# Mutating a minibinder against a bacterial Clan AA aspartic protease

The target was a Clan AA aspartic protease from bacteria.

Target sequence: MGLVNATIILRNPKEDEIKEMEVEALVDSGALHLCIPEKVAIQLNLKELCKRDVTTADGKEHLCSYVGPIEVKFENRGCFTGALILGDEILLGAVPMEDMDVLISPTQKKLIVNPKSPNIASSIAKGLKKLKTSNKSMKLTA

Starting binder sequence: DFWERLQRGIRDGNLEAFYAYEELKRVRREVEYGVSRENYPFPGDENADNPEIKPRLARARAIALRLARGEIEDPEAALAELIELFREVRRLQ

Co-folded model of the target and the binder:
Amino acid sequence: MGLVNATIILRNPKEDEIKEMEVEALVDSGALHLCIPEKVAIQLNLKELCKRDVTTADGKEHLCSYVGPIEVKFENRGCFTGALILGDEILLGAVPMEDMDVLISPTQKKLIVNPKSPNIASSIAKGLKKLKTSNKSMKLTA
Amino acid sequence: DFWERLQRGIRDGNLEAFYAYEELKRVRREVEYGVSRENYPFPGDENADNPEIKPRLARARAIALRLARGEIEDPEAALAELIELFREVRRLQ
Repeated sequence: MGLVNATIILRNPKEDEIKEMEVEALVDSGALHLCIPEKVAIQLNLKELCKRDVTTADGKEHLCSYVGPIEVKFENRGCFTGALILGDEILLGAVPMEDMDVLISPTQKKLIVNPKSPNIASSIAKGLKKLKTSNKSMKLTA
Repeated sequence: DFWERLQRGIRDGNLEAFYAYEELKRVRREVEYGVSRENYPFPGDENADNPEIKPRLARARAIALRLARGEIEDPEAALAELIELFREVRRLQ
């Protein structure tokens, strides 16, 4: 098994009336960002935030739209992120994986919630524990 | 906490709250993992050399870094300034 896929939910958090999409994503920690096909961006009515020059695996540069906000959910984890419109598949990259605190299990060969913190409902709560600790005192340093 | 405030802002359609959220994630990645921010999209990056936008992006980064390190006496005021900086960047684009 060389490729790892995961079922994730994509949602436009600004438009409650647009149905969320349950999709199969290729988990690729070598990629930085969430990548989605243009058809997914259209279906979720995602708006362009900026453009980025992206070098694809074939070495060619592309000017890609970065769209969002997007809410991503996996099991009991979630995050807000943008996505590059690139390619024909959904790629789950390192940024949303870190935000949700999920990882590829080497033994199970699938995407799992970090077993050291299995019950945290939000990646914001988990991925920002140092920031939350710093902000709990409201004034840690000047 | 201010992270919950940002999440509520994003759900309410406040795009500047999303930009602040993205910047804080970017600097967290830099602080915690030592990874350069050059590979992380930042709204306004295509105008980063613009002499009106560049100093605002630099200040937004500085505020975000201080928030991430817990070096801010008034985090709510710093967050409000961060959001206002992104509002100004959007207007200048």

All structures and outcomes described here were computed, and none was tested by experiment.

1. W3M + E73Q was made on the starting design, the first template. Binder Trp3 lay against target Ile124 and Leu128, while Glu73 had no steady contact. The pair was predicted to be neutral, and the template stayed. Neither new residue held a contact, suggesting that the tryptophan's packing was dispensable.

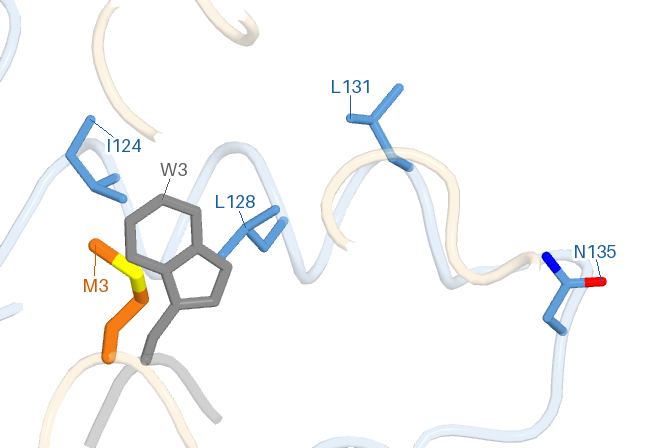
W3M near target Ile124 and Leu128, with the old side chain gray, the new one orange and target residues blue. Dashes in these pictures mark polar contacts in a single prediction; the discussion ignores those that don't recur across predictions.

2. Y21M + E32Q + Y33Q + E71K replaced binder Tyr21, which hydrogen-bonded to the target's Phe80 backbone and Asp99 and rested on Phe80 and Ile124. Binder Tyr33 touched target Glu98, Glu32 grazed the target, and Glu71 was free. The mutant was predicted to impair binding. The binder shifted, and although Gln33 hydrogen-bonded to Glu98, Met21 only brushed Phe80. Losing the ring and hydroxyl of Tyr21 was a plausible cause.

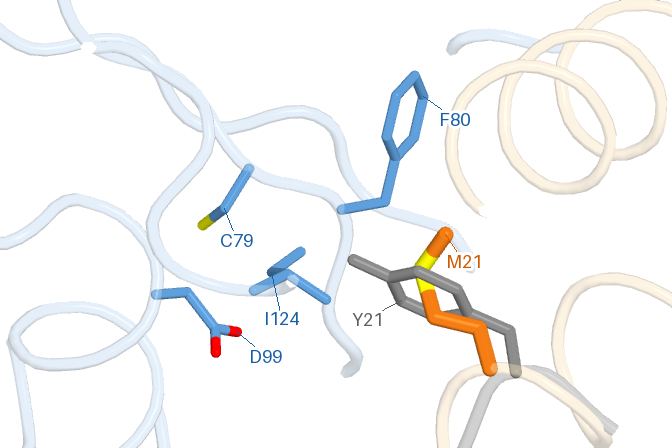
Y21M beside target Phe80, Asp99 and Ile124.

3. Y21H + R28Q changed the same tyrosine along with binder Arg28, which formed a salt bridge with target Asp99. This was predicted to be deleterious. His21 scarcely reached target Phe80, Gln28 only grazed target Gly127, and binder Glu22 lost its hydrogen bond to target Tyr66. Histidine may have been too short to replace tyrosine, though the missing salt bridge could also have mattered.

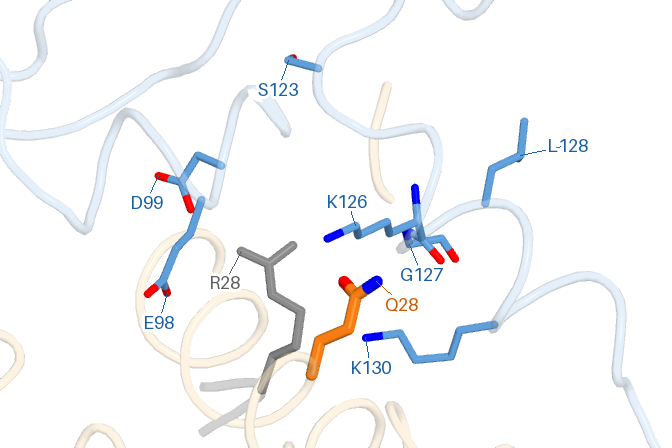
R28Q near target Asp99 and Gly127.

4. In R11A + E22P + E32A + E73V, binder Arg11 had paired with target Glu71 and leaned on Phe80, close to the target's own Arg11. Binder Glu22 had bonded to Tyr66, while the other two sites made little or no contact. The set was predicted to impair binding severely, and the binder could not be placed reliably. Proline probably disturbed the second helix, but its effect was not isolated.

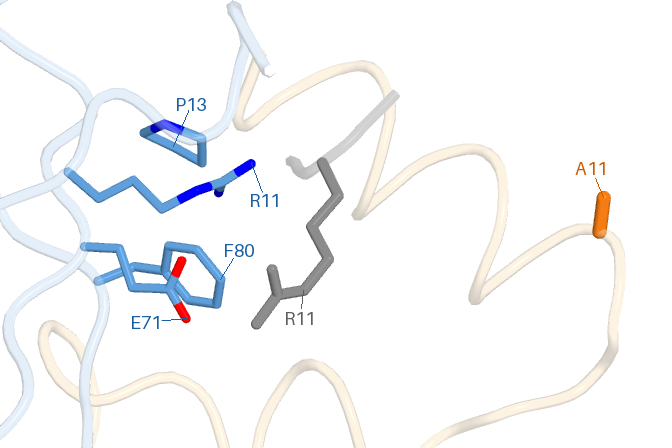
R11A laid onto the template's pose, near target Glu71 and Phe80.

5. F18R + Y40F altered two binder aromatics: Phe18 sat against target Leu49, Pro69, Phe80 and Thr81, and Tyr40 against target His33 and Val95. The pair was predicted to be strongly deleterious. No trustworthy pose emerged. Putting a charge into a largely nonpolar patch seemed a likelier problem than removing a hydroxyl.

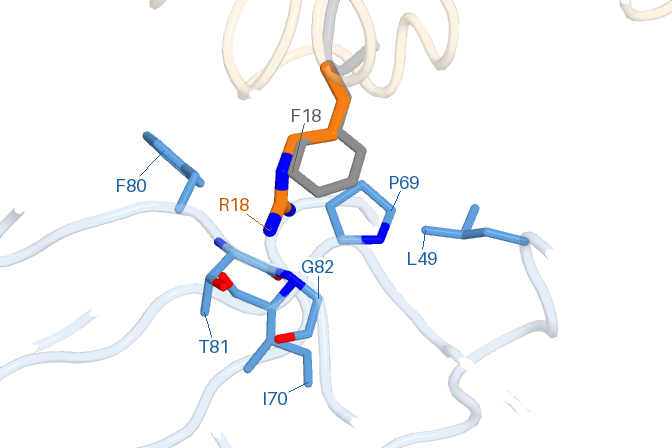
F18R laid onto the template's pose, among target Leu49, Pro69, Phe80 and Thr81.

6. W3E + R28Y + E32W + R69V replaced the binder's packed Trp3, its salt-bridging Arg28, and two residues that merely skimmed the target. Binding was predicted to be greatly impaired. None of the new side chains found a steady partner, and binder Tyr21 lost its bond to the Phe80 backbone. The bulky rings may have helped displace the second helix.

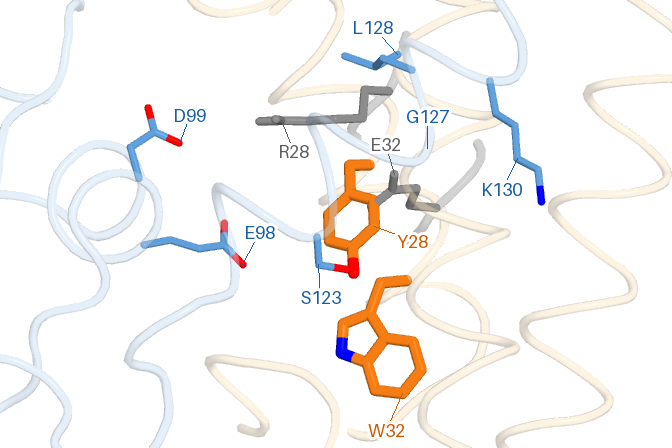
R28Y and E32W near target Asp99, Gly127 and Lys130.

7. R11Y + Y21L + P41K + E73W changed binder Arg11 and Tyr21, both on Phe80, the uninvolved Glu73, and Pro41, which nestled against target His33, Arg52 and Tyr66. The mutant was predicted to be deleterious. Tyr11 packed against target Pro13 and Phe80 and hydrogen-bonded to Glu71, but Leu21 kept only Ile124, Lys41 made glancing contacts, and binder Asp45 lost its salt bridge to Arg52. These losses apparently outweighed the new packing.

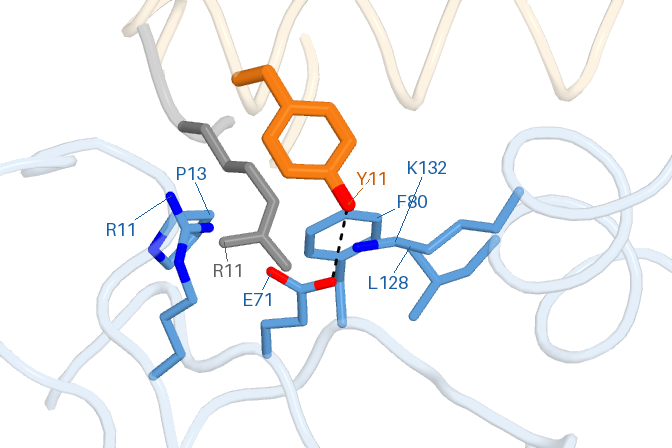
R11Y beside target Pro13, Glu71 and Phe80.

8. Y21M + R29E removed the hydrogen-bonding tyrosine and reversed the charge of binder Arg29, a salt-bridge partner of target Glu98. It was predicted to impair binding. Met21 only grazed Ile124, and Glu29 sat near the likewise negative Glu98. Lost hydrogen bonds and charge repulsion could both have contributed.

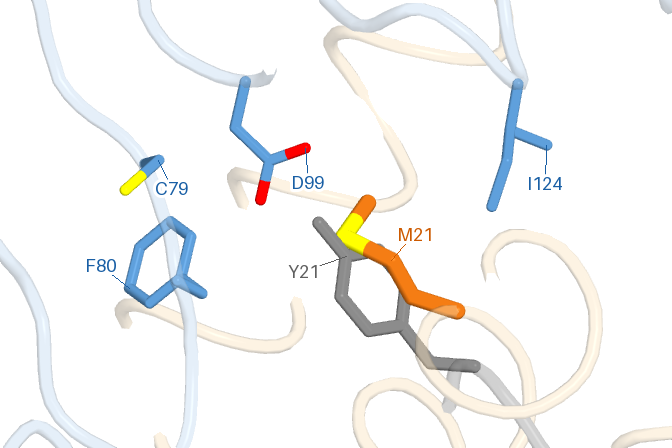
Y21M with target Cys79, Phe80, Asp99 and Ile124.

9. D1Y + W3I + Q7M + P75W involved two binder positions without contacts, plus Trp3 on target Ile124 and Leu128 and Gln7 on target Phe80 and Ile124. The combination was predicted to be highly deleterious. The binder shifted, yet Ile3 retained Ile124 and Met7 retained Phe80. The contacts did not explain so large a decline.

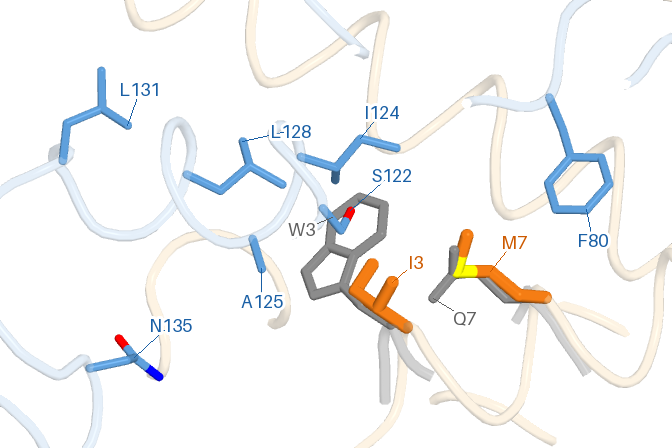
W3I and Q7M near target Phe80, Ile124 and Leu128.

10. K25A + Y33H + V35T + R37Y removed binder Lys25, which bonded to the target's Phe80 backbone and paired with Asp99. Binder Tyr33 lay on Glu98, while loop residues Val35 and Arg37 had no steady partners. The mutant was predicted to improve binding and became the template. Tyr37 settled against target Leu32, Val95 and Glu98, and both it and Thr35 hydrogen-bonded to Glu98. His33 stayed on Glu98, Ala25 made little contact, and binder Arg29 switched its salt bridge to Asp99. The newly engaged loop probably more than repaid the loss of Lys25.

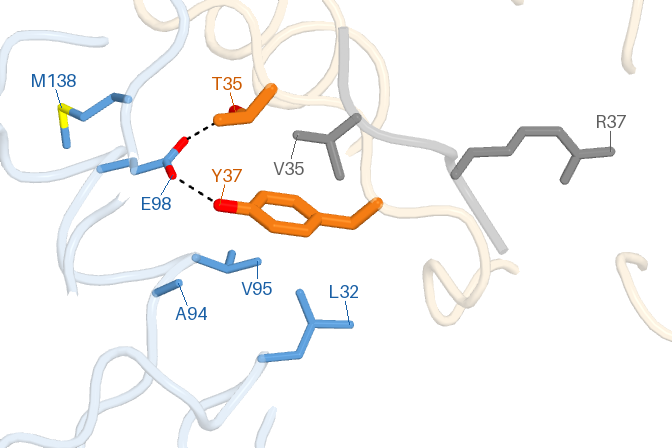
R37Y and V35T beside target Leu32, Val95 and Glu98.

11. G13D + R28H + H33R + P41E was made on this new template. Binder Gly13 grazed target Lys14, Arg28 now engaged target Ser123 and Ile124, binder His33 touched Glu98, and Pro41 lay on target His33, Arg52 and Tyr66. The set was predicted to be deleterious. Asp13 and Arg33 gained salt bridges to target Lys14 and Asp101, respectively, and His28 kept most of its predecessor's contacts, but Glu41 held only Arg52. The added ion pairs perhaps could not offset poorer loop packing.

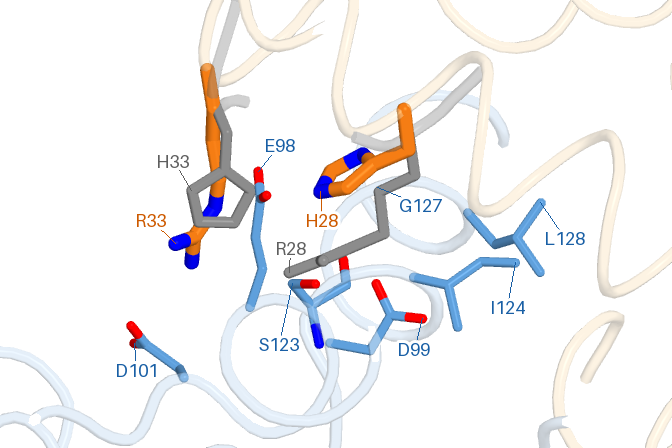
R28H and H33R near target Glu98, Asp101, Ser123 and Ile124.

12. Q7E + V31I changed binder Gln7, resting on Phe80, and Val31, which skimmed target Leu131, Ser134 and Asn135. The pair was predicted to be beneficial and was carried forward. Glu7 kept Phe80 and added a hydrogen bond to target Ser123, while Ile31 had no steady contact. That bond may have helped, although it did not persist in the next round.

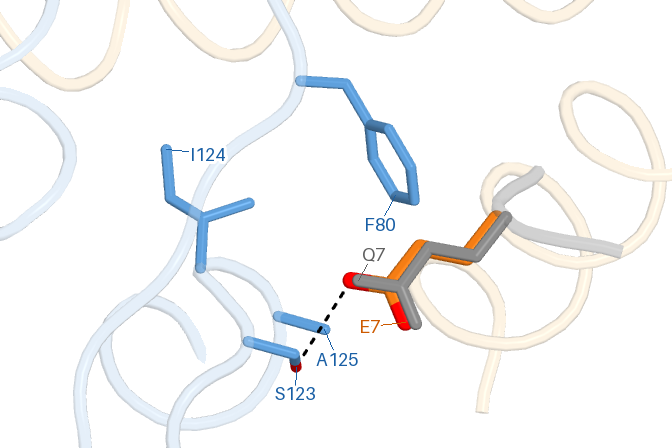
Q7E beside target Phe80 and Ser123.

13. Y19H + K54A replaced binder Tyr19, lightly touching target Leu49, and Lys54, which had no partner. It was predicted to improve binding and became the template. Neither new residue held the target, but the binder shifted and its Pro41 met target Cys50. The contacts offered no clear explanation for the gain.

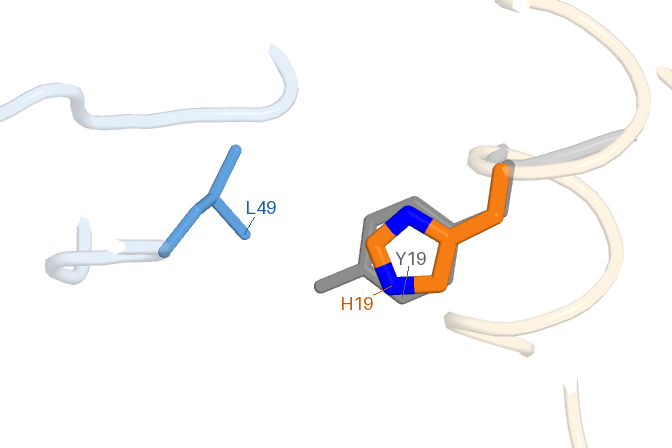
Y19H near target Leu49.

14. In E22Q + R28M + R29Y + Y40Q, binder Glu22 had bonded to Tyr66, Arg28 by now only brushed Asp99, and Arg29 paired with Asp99. Binder Tyr40 spanned target Leu32, His33, Arg52, Tyr66 and Leu84. The mutant was predicted to impair binding greatly. Gln22 kept its bond and Met28 gained packing, but Tyr29 held only Glu98, Gln40 scarcely reached Leu32, and binder His33 and Thr35 lost their bonds to Glu98. Losing the ring at 40 and the charge at 29 probably loosened this region.

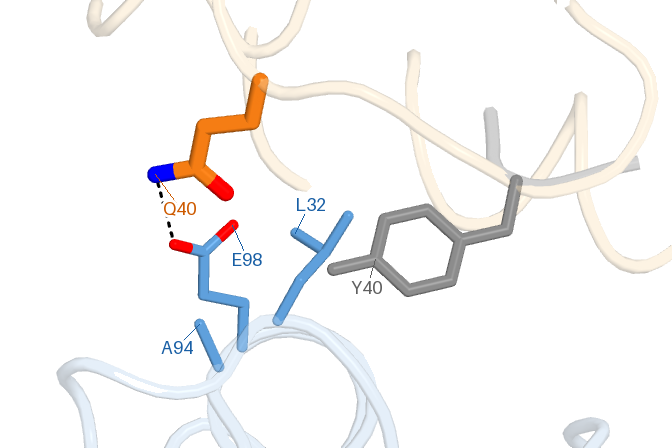
Y40Q near target Leu32, Ala94 and Glu98, with the old binder laid onto the new pose.

15. I10W + E22L changed binder Ile10, fitted against target Pro13, Pro69 and Phe80, and Glu22, the partner of Tyr66. The pair was predicted to be severely deleterious. No reliable placement was found. Tryptophan may have been too large for the site, and a leucine side chain cannot hydrogen-bond.

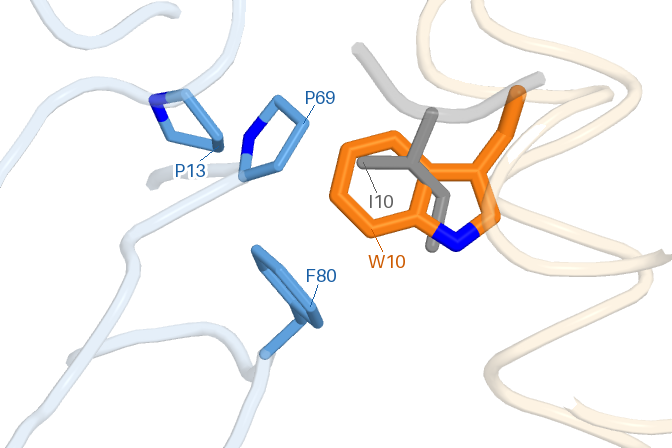
I10W among target Pro13, Pro69 and Phe80.

16. R11L + R29V replaced the binder arginines paired with target Glu71 and Asp99. Binding was predicted to be impaired. The binder adopted a different pose, with Leu11 on target Pro13 and Phe80 and Val29 on target Ala94, Val95 and Glu98. Packing survived without the salt bridges, suggesting that one or both charges had helped set the orientation.

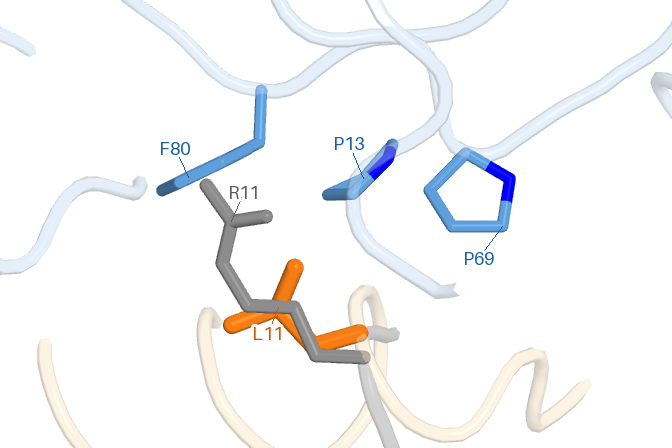
R11L near target Pro13, Pro69 and Phe80, with the old binder laid onto the new pose.

17. E7R + R11A + R28L + P41A altered binder Glu7 on Phe80, Arg11 on Glu71 and Phe80, the marginal Arg28, and Pro41 on Cys50 and Tyr66. The set was predicted to be strongly deleterious. Arg7 took over the salt bridge to Glu71 and Leu28 met Ile124, but both alanines made only faint contact, and binder Pro43 and Glu46 let go of target Arg52. Relocating the charge apparently could not compensate for these losses.

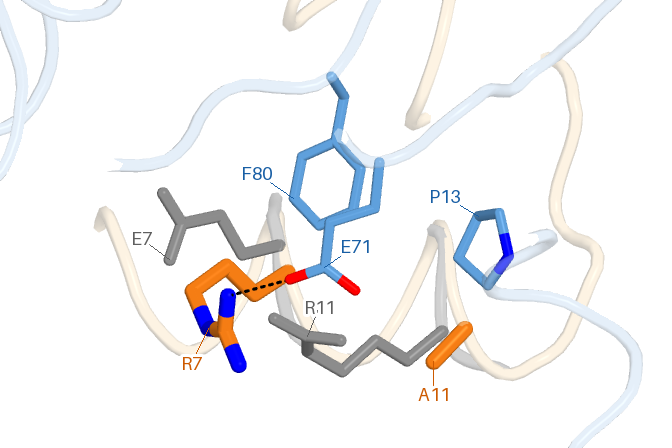
R11A and E7R near target Pro13, Glu71 and Phe80, with the old binder laid onto the new pose.

18. A25Y + Y37R enlarged binder Ala25, which grazed Asp99, and restored arginine where Tyr37 engaged target Leu32, Val95 and Glu98. It was predicted to impair binding. Tyr25 lay on Val95 and Asp99 and bonded to Glu98, binder Arg29 swung back to Glu98, and Arg37 found no partner. This fitted a useful role for Tyr37, although crowding by Tyr25 was also possible.

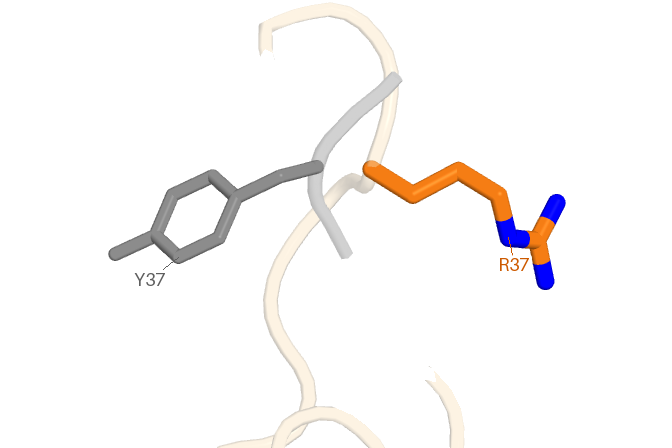
Y37R with the old binder laid onto the new pose and no target residue close enough to draw.

19. R11A + E32G removed the binder side chains of Arg11, on target Glu71 and Phe80, and Glu32, now against target Ile120. The pair was predicted to be highly deleterious, and the binder had no dependable pose. Every mutant lacking Arg11 had fared worse, which pointed to its importance, but it was never changed alone, and glycine could also have weakened the second helix.

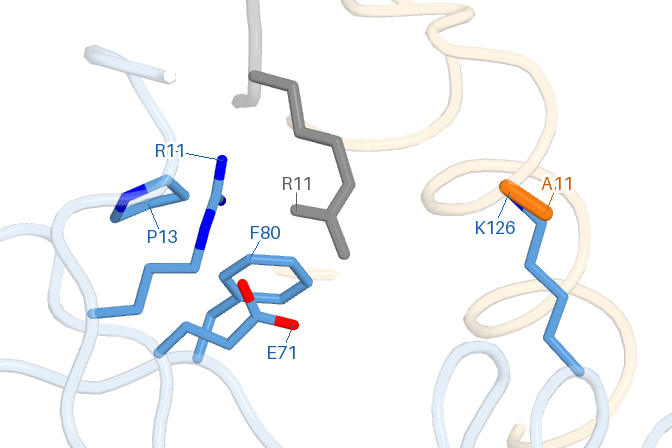
R11A laid onto the template's pose, beside target Arg11, Glu71 and Phe80.

The best design was mutant 13, which carried Q7E + Y19H + K25A + V31I + Y33H + V35T + R37Y + K54A. Together these mutations were predicted to improve binding greatly over the start, with a confidently modelled interface.

Final binder sequence: DFWERLERGIRDGNLEAFHAYEELARVRREIEHGTSYENYPFPGDENADNPEIAPRLARARAIALRLARGEIEDPEAALAELIELFREVRRLQ

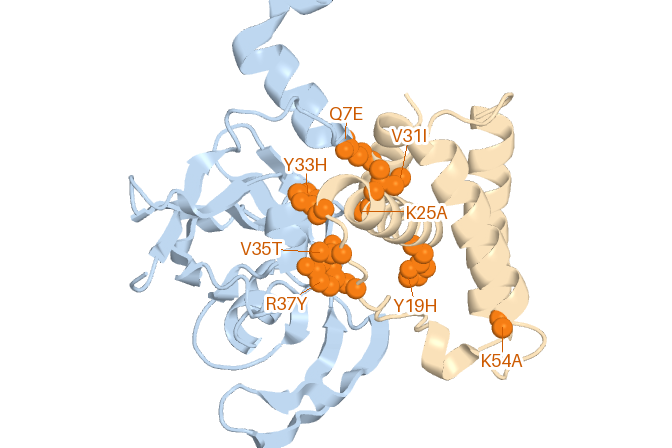
The whole final complex, with the target pale blue, the binder pale orange and side chains that differ from the start as orange spheres.

The predictions favored nonpolar packing around target Pro69 and Phe80, supplied by an aliphatic Ile10 and an aromatic Phe18 on the binder, with Tyr21 adding a hydrogen bond to the Phe80 backbone. They favored arginines at binder positions 11 and 29, facing target Glu71 and Asp99, and a hydrogen-bonding side chain at 22 for target Tyr66. In the binder's loop they favored Thr35 and Tyr37 as donors to target Glu98, aromatic rings at 37 and 40 over target Leu32 and its neighbours, and a closely packed Pro41, with acidic Glu38 and Glu46 beside target Arg52.

Because mutations always came in groups, these assignments remained inferences. The predictions disfavored mutants that replaced binder Arg11, Tyr21, Arg29 or Pro41, put a charge at 18 or a bulky ring at 10, removed the rings at 37 or 40, or introduced proline or glycine into the second helix.